The binder covers a mixed surface on TsaE, a tRNA threonylcarbamoyladenosine biosynthesis protein. Acidic side chains from the target's helices and loops surround exposed hydrophobic ones, and the nonpolar surface continues onto neighbouring strands. The binder, a 78-residue minibinder, lays its first helix across this site.

Target: MGVQEQIVYIKNEHDTEEFGMKLASSLEPGDIVALIGDLGTGKTTLTKYIAKGLGVTENIDSPTFNIVKEHKSGIIPLFHFDVYRLSSGDELLDIGADEYFYSDGVCIIEWADIVADVVPEKAKVILIEYGEKQGERIYRCIF

Starting design: MSERERERERERKRERRRAIRRDALLLRIDISLAVHGSDEFERLLRGEDVSPSFADEFEELAEFVAELARMVAADAAQ

Here is the predicted structure of the unmutated complex.
Amino acid sequence: MGVQEQIVYIKNEHDTEEFGMKLASSLEPGDIVALIGDLGTGKTTLTKYIAKGLGVTENIDSPTFNIVKEHKSGIIPLFHFDVYRLSSGDELLDIGADEYFYSDGVCIIEWADIVADVVPEKAKVILIEYGEKQGERIYRCIF
Amino acid sequence: MSERERERERERKRERRRAIRRDALLLRIDISLAVHGSDEFERLLRGEDVSPSFADEFEELAEFVAELARMVAADAAQ
């Protein structure tokens, strides 16, 4: 799979669920999903639906304080990162994030632009933007 | 653990982090272009004001690329 930019229009949360479930069905061990978007654009909501598609049974909340949370209940280990409080990729590497990035699990990184200097090239990037109407989003996917 | 052993460990850590940043380089460029759009890059190239965060990000990126270029140039001179 080569790097490719695609634009996906999201009208409501049902579209987010459909996208997240479809993405989850294509994820393989070692994949990384990098989410970029302003506060309130729906990064955690999309993460919940990806996790649901992977069979994760526990609640998904953003680990803003703890930086990373592990979810092993699904078909592939899921490592959920929120790097909002970090200043750089060095801080992320200090907690051993490269061990997650090069593991057989799936990583989802919220606020990935903050640590772009250490996100592996293989990552699937989704930029989430507000659309024209209330509740709408635009996903710009670099896979 | 001796000081020499600590120094070797720090060097291996630095080498690993450099390798990680080299692997991330092309994706980092793609992300920066997507996040900032062409307007900030065009303003920078015209010598116009840009946001401080963009300037800092671009300077760090440019310094890393320049370091890689110096390594290539040094090899060619040998």
């Amino acid at each position: 799979m080569g790097v490719q930019e695609q634009i996906v229009y999201i009208k409501n949360e049902h579209d987010t669920e459909e996208f997240g479930m479809k993405l989850a069905s294509s994820l393989e061990p070692g994949d990384i999903v990098a989410l970029i978007g302003d506060l309130g654009t729906g990064k955690t909501t999309l993460t919940k639906y990806i996790a649901k598609g992977l069979g994760v049974t526990e609640n998904i909340d953003s680990p803003t304080f703890n930086i990373v949370k592990e979810h092993k209940s699904g078909i592939i280990p899921l490592f959920h990162f929120d790097v909002y409080r970090l200043s750089s990729g060095d801080e992320l590497l200090d907690i051993g994030a490269d061990e997650y990035f090069y593991s057989d699990g799936v990583c989802i990184i919220e606020w990935a632009d903050i640590v772009a200097d250490v996100v592996p090239e293989k990552a699937k990037v989704i930029l989430i933007e507000y659309g024209e109407k209330q509740g709408e989003r635009i996903y710009r996917c670099i896979f | 653990m001796s000081e020499r052993e600590r120094e070797r460990e720090r060097e291996r850590k630095r080498e690993r982090r450099r390798a990680i940043r080299r692997d991330a380089l092309l994706l980092r460029i793609d992300i920066s272009l997507a996040v900032h759009g062409s307007d900030e890059f065009e303003r920078l190239l015209r010598g116009e004001d840009v946001s401080p965060s963009f300037a800092d990000e671009f300077e760090e990126l440019a310094e890393f690329v320049a370091e890689l270029a110096r390594m290539v140039a040094a090899d060619a001179a040998q």

At the start, binder R16, R17 and R21 form salt bridges with a cluster of target aspartates: D90, D94, D98 and D117. Binder I20, A24, L26, L27, I31 and A34 supply nonpolar contacts along the helix.

All structures and binding outcomes here are computed rather than measured. Each trial edits the reference, meaning the best design so far, and is compared with it.

## Trial 1: S32L

Would swapping the starting design for the S32L variant improve binding? No, it is predicted to be a lateral change. Neither serine nor leucine keeps a steady contact with the target from this spot on the first helix, so the added hydrophobic surface seems to have nothing to cover. Some nearby contacts shift without net benefit, and the starting design remains the reference.

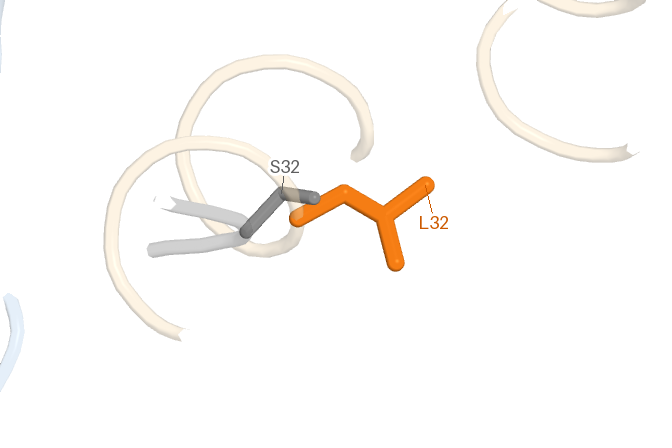
S32L is shown with the old side chain gray and the new one orange; target residues, blue in close-ups, are too distant to appear. The close-ups each come from a single predicted structure, whose polar contacts are dashed; the discussion ignores those that don't recur across predictions.

## Trial 2: L26M/D30A

Does L26M/D30A weaken or strengthen the association with the target? It greatly weakens the predicted association. In the reference, binder L26 rests against target E121, and binder D30 just grazes target V3. The variant cannot be placed reliably on the target. Trading a branched leucine for a flexible methionine may loosen the fit, but the two edits cannot be separated, and neither is kept.

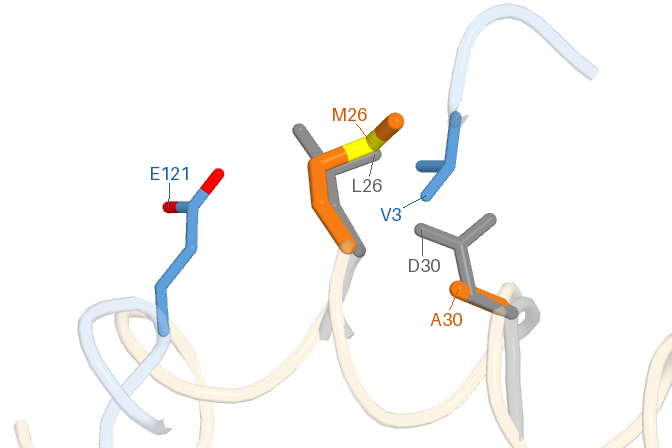
L26M and D30A are shown with target V3 and E121.

## Trial 3: K13L/D30W

Does K13L/D30W give the target a stronger partner than the reference? No, a much weaker one is predicted. Binder K13 lightly touches target D94, as binder D30 does target V3, and once both are replaced no dependable binding arrangement emerges. Leucine removes a positive charge near an acidic patch, while tryptophan may be too bulky for its site. Either could be responsible, and both are dropped.

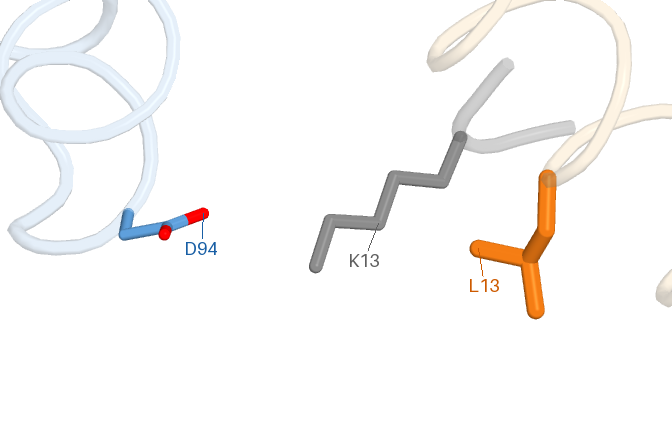
K13L is shown beside target D94, with the variant overlaid on the reference pose.

## Trial 4: R21F/A24V

How does R21F/A24V change affinity for the target? It is predicted to lower it sharply. Binder R21 forms salt bridges with target D90 and D117 and lies against V118, while binder A24 sits against target D117 and V118. The variant's position is uncertain. Phenylalanine cannot form those bridges, and valine may crowd a space suited to alanine, though neither effect is isolated. The reference stands.

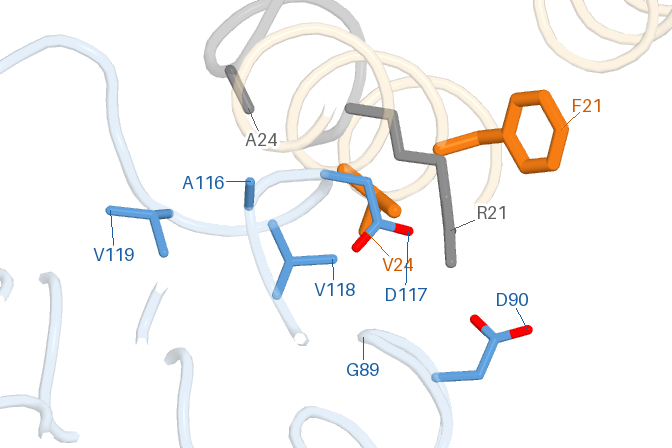
R21F/A24V is overlaid on the reference pose near target D90, D117 and V118.

## Trial 5: I20R

Would replacing the reference with the I20R variant improve binding? No, the prediction is a large setback. Binder I20 nestles against target L93, D98 and V118, and with arginine there the complex has no convincing arrangement. Although the nearby aspartate could attract a positive charge, this position appears to need a compact hydrophobic side chain against the leucine and valine. Isoleucine stays.

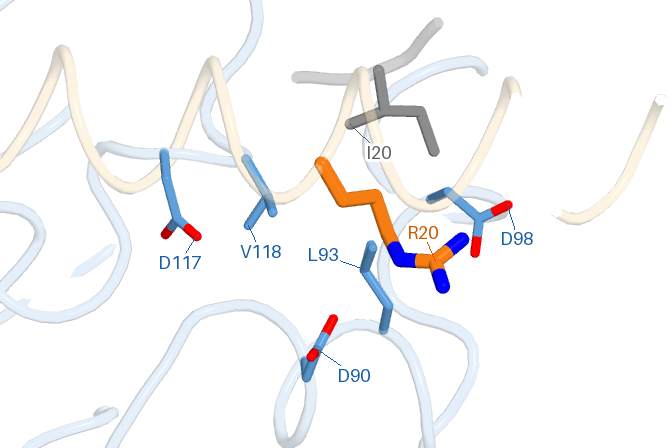
I20R is overlaid on the reference pose among target L93, D98 and V118.

## Trial 6: D23E/L26M

Does D23E/L26M loosen or tighten the binder's hold? It loosens the modelled hold considerably. Binder D23 hydrogen-bonds to the backbone of target E121, despite their like charges, and binder L26 leans on the same residue. No trustworthy placement is found for the variant. The longer glutamate could spoil the hydrogen bond while retaining the repulsion, but L26M, shared with trial 2, is also a suspect. Both edits are discarded.

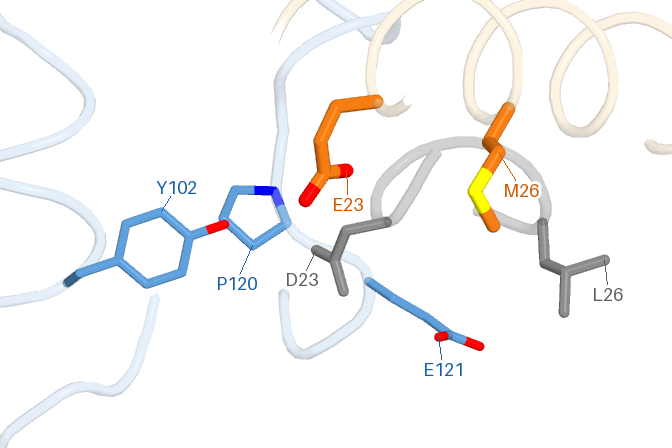
D23E/L26M is overlaid on the reference pose beside target Y102, P120 and E121.

## Trial 7: D30R/E60R

Is the D30R/E60R variant a stronger partner for the target than the reference? Yes, it is predicted to be stronger. Where binder D30 only grazes target V3, R30 packs against it, forms a salt bridge with target E121, and hydrogen-bonds to the target backbone at E121, A123 and F143. Position 60, on the binder's third helix, has no steady contact before or after.

Arginine's reach and hydrogen-bond donors make D30R the likelier contributor. However, both edits make the binder more positive opposite an acidic surface, and neither is tested alone. Both are carried forward in the new reference.

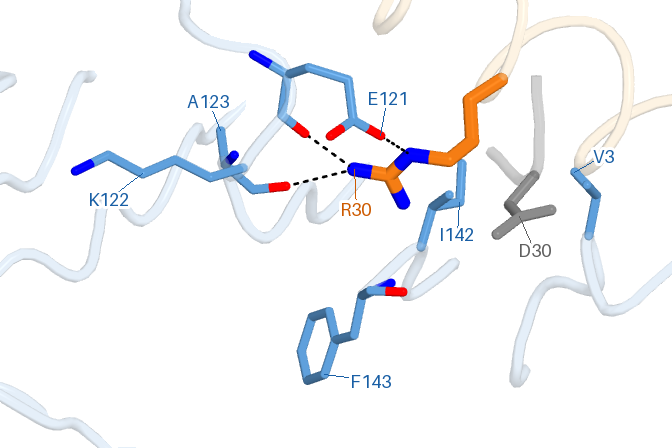
D30R is shown with target V3, E121, A123 and F143, with the old binder overlaid on the new pose.

## Trial 8: L26M/V35F

What does L26M/V35F do to affinity? It lowers the computed affinity steeply. Binder L26 lies against target E121, and binder V35 skims target E5, L127, R140 and I142. The variant has no well-defined placement. Phenylalanine may be too large for this edge of the site, and L26M again accompanies a large loss without being tested alone. Neither edit is retained.

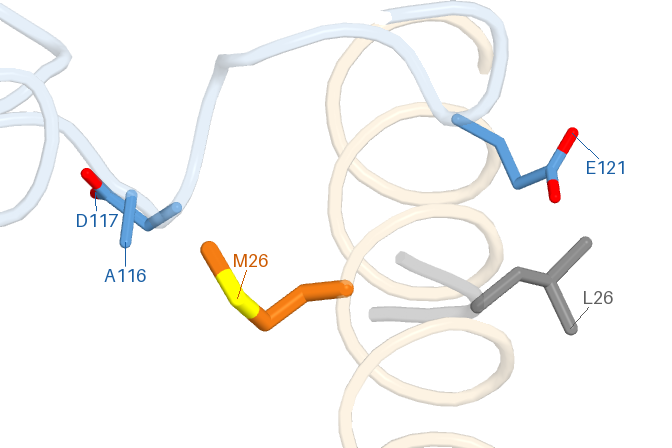
L26M is overlaid on the reference pose with target A116, D117 and E121.

## Trial 9: R21N/A34S

Would the R21N/A34S variant improve on the reference? No, it is a predicted setback. In this reference, binder R21 only brushes target D90 and D117, and asparagine likewise brushes D117 and V118. Binder A34 packs against target V3, Q4 and I142, whereas serine keeps only I142. Reduced packing, the loss of positive charge near the aspartates, or both may explain the decline. The reference is unchanged.

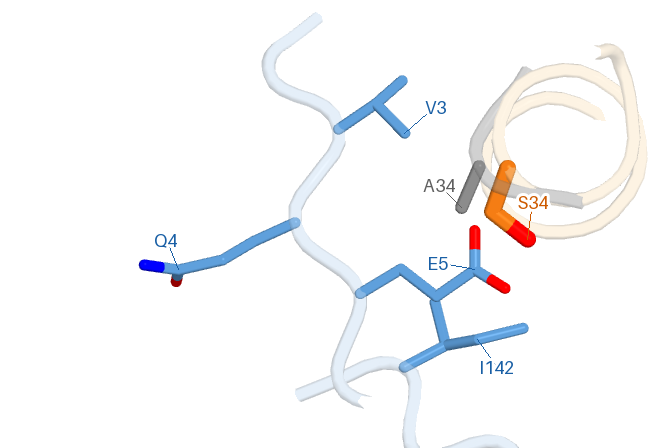
A34S is shown with target V3, Q4, E5 and I142.

## Trial 10: L26N

Does L26N weaken or strengthen the association? It is predicted to weaken it greatly. Binder L26 packs against target E121, and asparagine leaves the binder without a reliable position. A glutamate has nonpolar carbons behind its charged tip, which leucine can plausibly cover better than a small polar amide. This single edit shows that the prediction is sensitive to position 26 itself, and leucine stays.

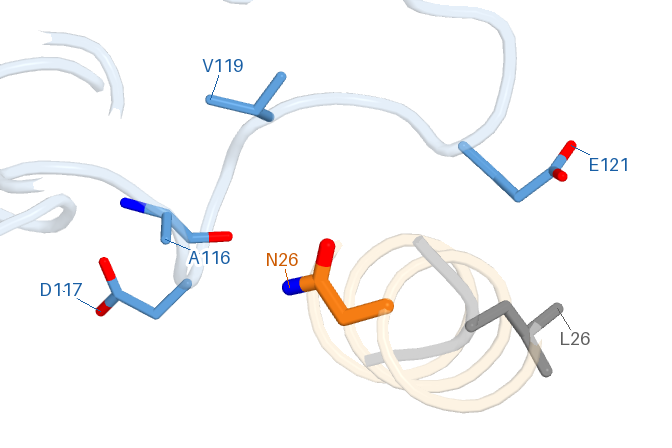
L26N is overlaid on the reference pose with target A116, D117, V119 and E121.

## Trial 11: L27A

Does L27A offer the target a stronger partner? No, a far weaker one is expected. Binder L27 sits among target V119, P120, E121 and V125, where a loop leads into a strand. With alanine, no clear binding arrangement is found. A lone methyl group probably leaves too much of this largely nonpolar site unfilled, and the edit is dropped.

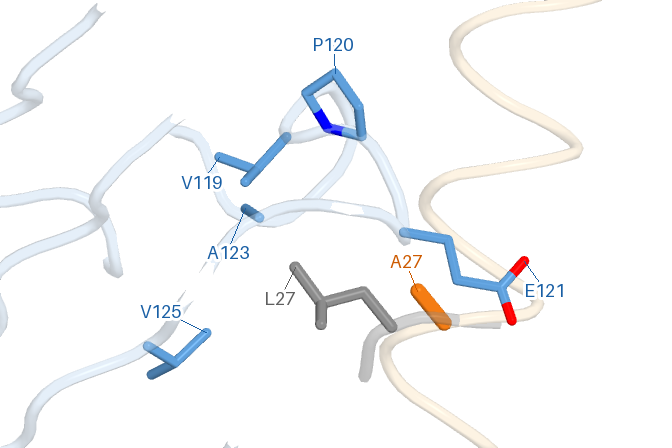
L27A is shown with target V119, P120, E121, A123 and V125.

## Trial 12: L27F

How does L27F change affinity? It lowers the predicted affinity, though less severely than alanine. The ring keeps leucine's contacts with target V119, P120 and V125, loses E121, and adds A116 and A123. Meanwhile, binder R30 shifts a backbone hydrogen bond from target F143 to I142. Phenylalanine seems to supply suitable chemistry in a less suitable shape, so touching more residues brings no benefit. Leucine is retained.

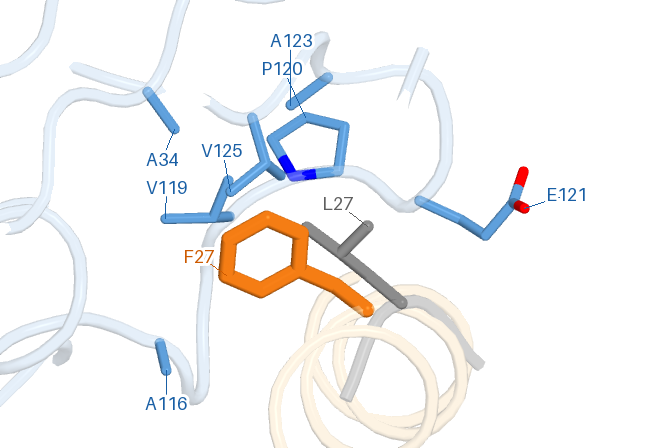
L27F is shown with target A116, V119, P120, E121, A123 and V125.

## Trial 13: L27S/V35R

Would exchanging the reference for the L27S/V35R variant improve binding? No, it is a major setback in the prediction. Binder L27 packs into the site around target V119 and V125, while binder V35 lightly meets a patch that includes target R140. The variant cannot be positioned with confidence. Serine may underfill the first site, and arginine may be repelled at the second. Their shares are unknown, and neither is kept.

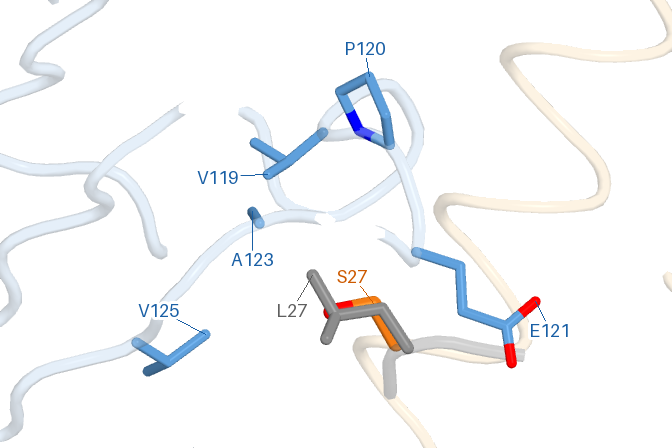
L27S is shown among target V119, P120, E121, A123 and V125.

## Trial 14: L27M

Does L27M weaken or strengthen the binder's grip? It greatly weakens the modelled grip. Methionine keeps leucine's contacts with target V119, E121 and V125, and trades P120 for A123. Nearby, binder R30 loses its hydrogen bonds to the target backbone at E121, A123 and F143. This suggests that leucine's shape helps position the next turn of the helix, so even a conservative edit can be costly. The reference stands.

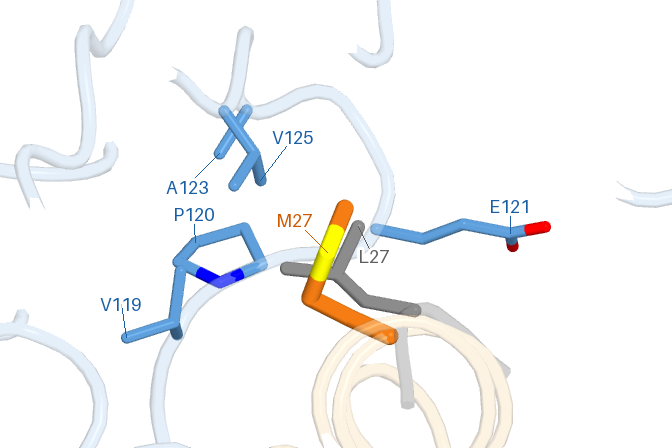
L27M is shown beside target V119, P120, E121, A123 and V125.

## Trial 15: L27R

Does L27R make the binder a stronger partner? No, it is predicted to make a much weaker one. Leucine's packing against target V119, P120, E121 and V125 gives way to an uncertain placement. Although target E121 offers an opposite charge, burying a long, charged side chain among the nonpolar residues probably costs more than any pairing could repay. The edit is discarded.

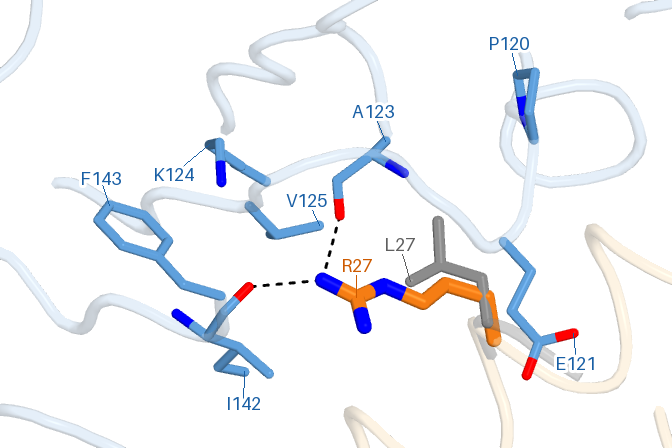
L27R is shown with target P120, E121, A123, K124 and V125.

## Trial 16: I20V/A34R

How does I20V/A34R affect affinity? It is expected to lower it a great deal. Binder I20 contacts target L93, D98 and V118, and binder A34 fits against target V3, Q4 and I142. The variant yields no dependable complex. Valine may fall short at the first site, while arginine may overfill the second. Either could account for the loss, and neither goes forward.

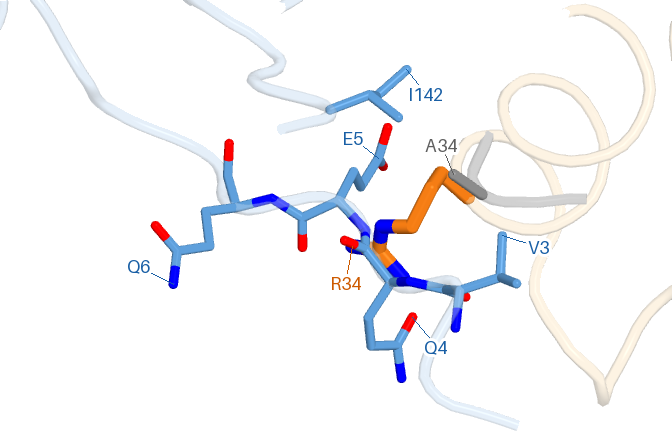
A34R is overlaid on the reference pose near target V3, Q4, E5 and I142.

## Trial 17: I20F

Would the I20F variant bind better than the reference? No, a large setback is predicted. Isoleucine fits against target L93, D98 and V118, whereas phenylalanine leaves the binder's position unresolved. Taken with I20R, this suggests that size and shape matter here as well as hydrophobicity, with little room for a rigid ring. Isoleucine stays.

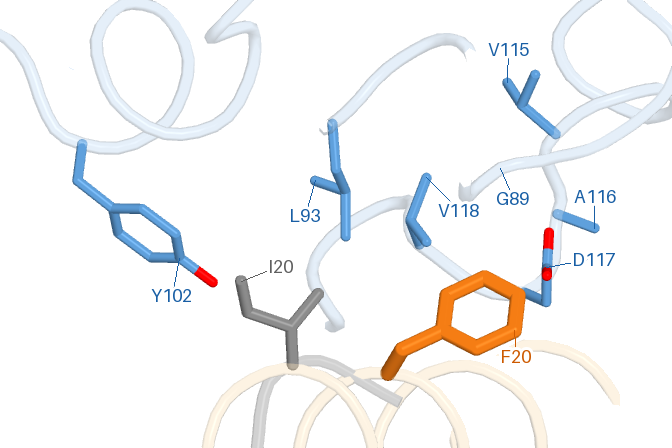
I20F is overlaid on the reference pose near target L93, Y102 and V118.

## Trial 18: R28W

Does R28W weaken or strengthen the association? It strengthens the predicted association. In the reference, binder R28 packs against target A116 and forms no salt bridge. Tryptophan covers both A116 and D117, and binder I31 gains contacts with target I36 and D113. Some packing is lost, between binder L27 and target V119 and between binder D23 and target P120 and E121. A broad ring appears to use this surface better than an unpaired charge, and the edit is kept.

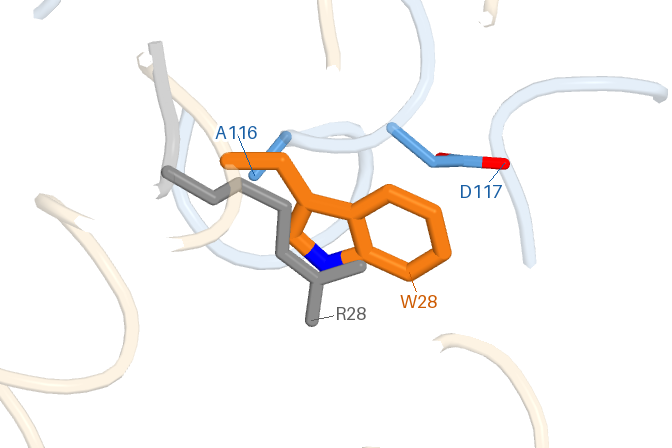
R28W is shown with target A116 and D117.

## What the target wants from a binder

The best design overall carries R28W/D30R/E60R, and its predicted binding is far better than that of the starting design.

Final design: MSERERERERERKRERRRAIRRDALLLWIRISLAVHGSDEFERLLRGEDVSPSFADEFERLAEFVAELARMVAADAAQ

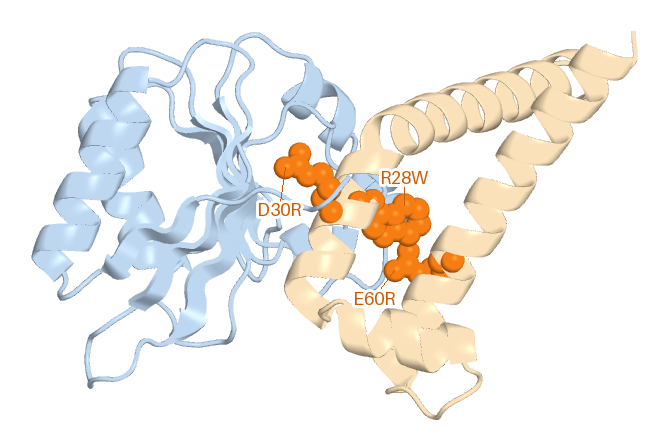
The final complex is shown with the target pale blue, the binder pale orange, and the side chains of R28W/D30R/E60R as orange spheres.

The predictions favor a helix with closely fitted aliphatic side chains: isoleucine at binder position 20 against target L93 and V118, leucine at 26 against target E121, and leucine at 27 against target E121 and V125. Binder I31 extends this packing, and tryptophan is preferred to arginine at 28, over target A116 and D117. Small residues seem suitable at binder positions 24 and 34, though that evidence comes only from paired edits.

Around this core, the favored design sets positive charge against the target's aspartates, through binder R16, R17 and R21. Arginines at binder positions 30 and 60 are favored as a pair, but their modelled contacts vary. In the final complex, R30 retains only its packing against target V3, while R60 forms a salt bridge with target D117, so the gain cannot be tied to one bond.

The predictions argue against arginine or an aromatic ring at binder positions 20 and 27, a small polar residue at 26, and a shorter or more flexible side chain at 27. They favor keeping the shape of the hydrophobic core and adding charge and aromatic surface beside it.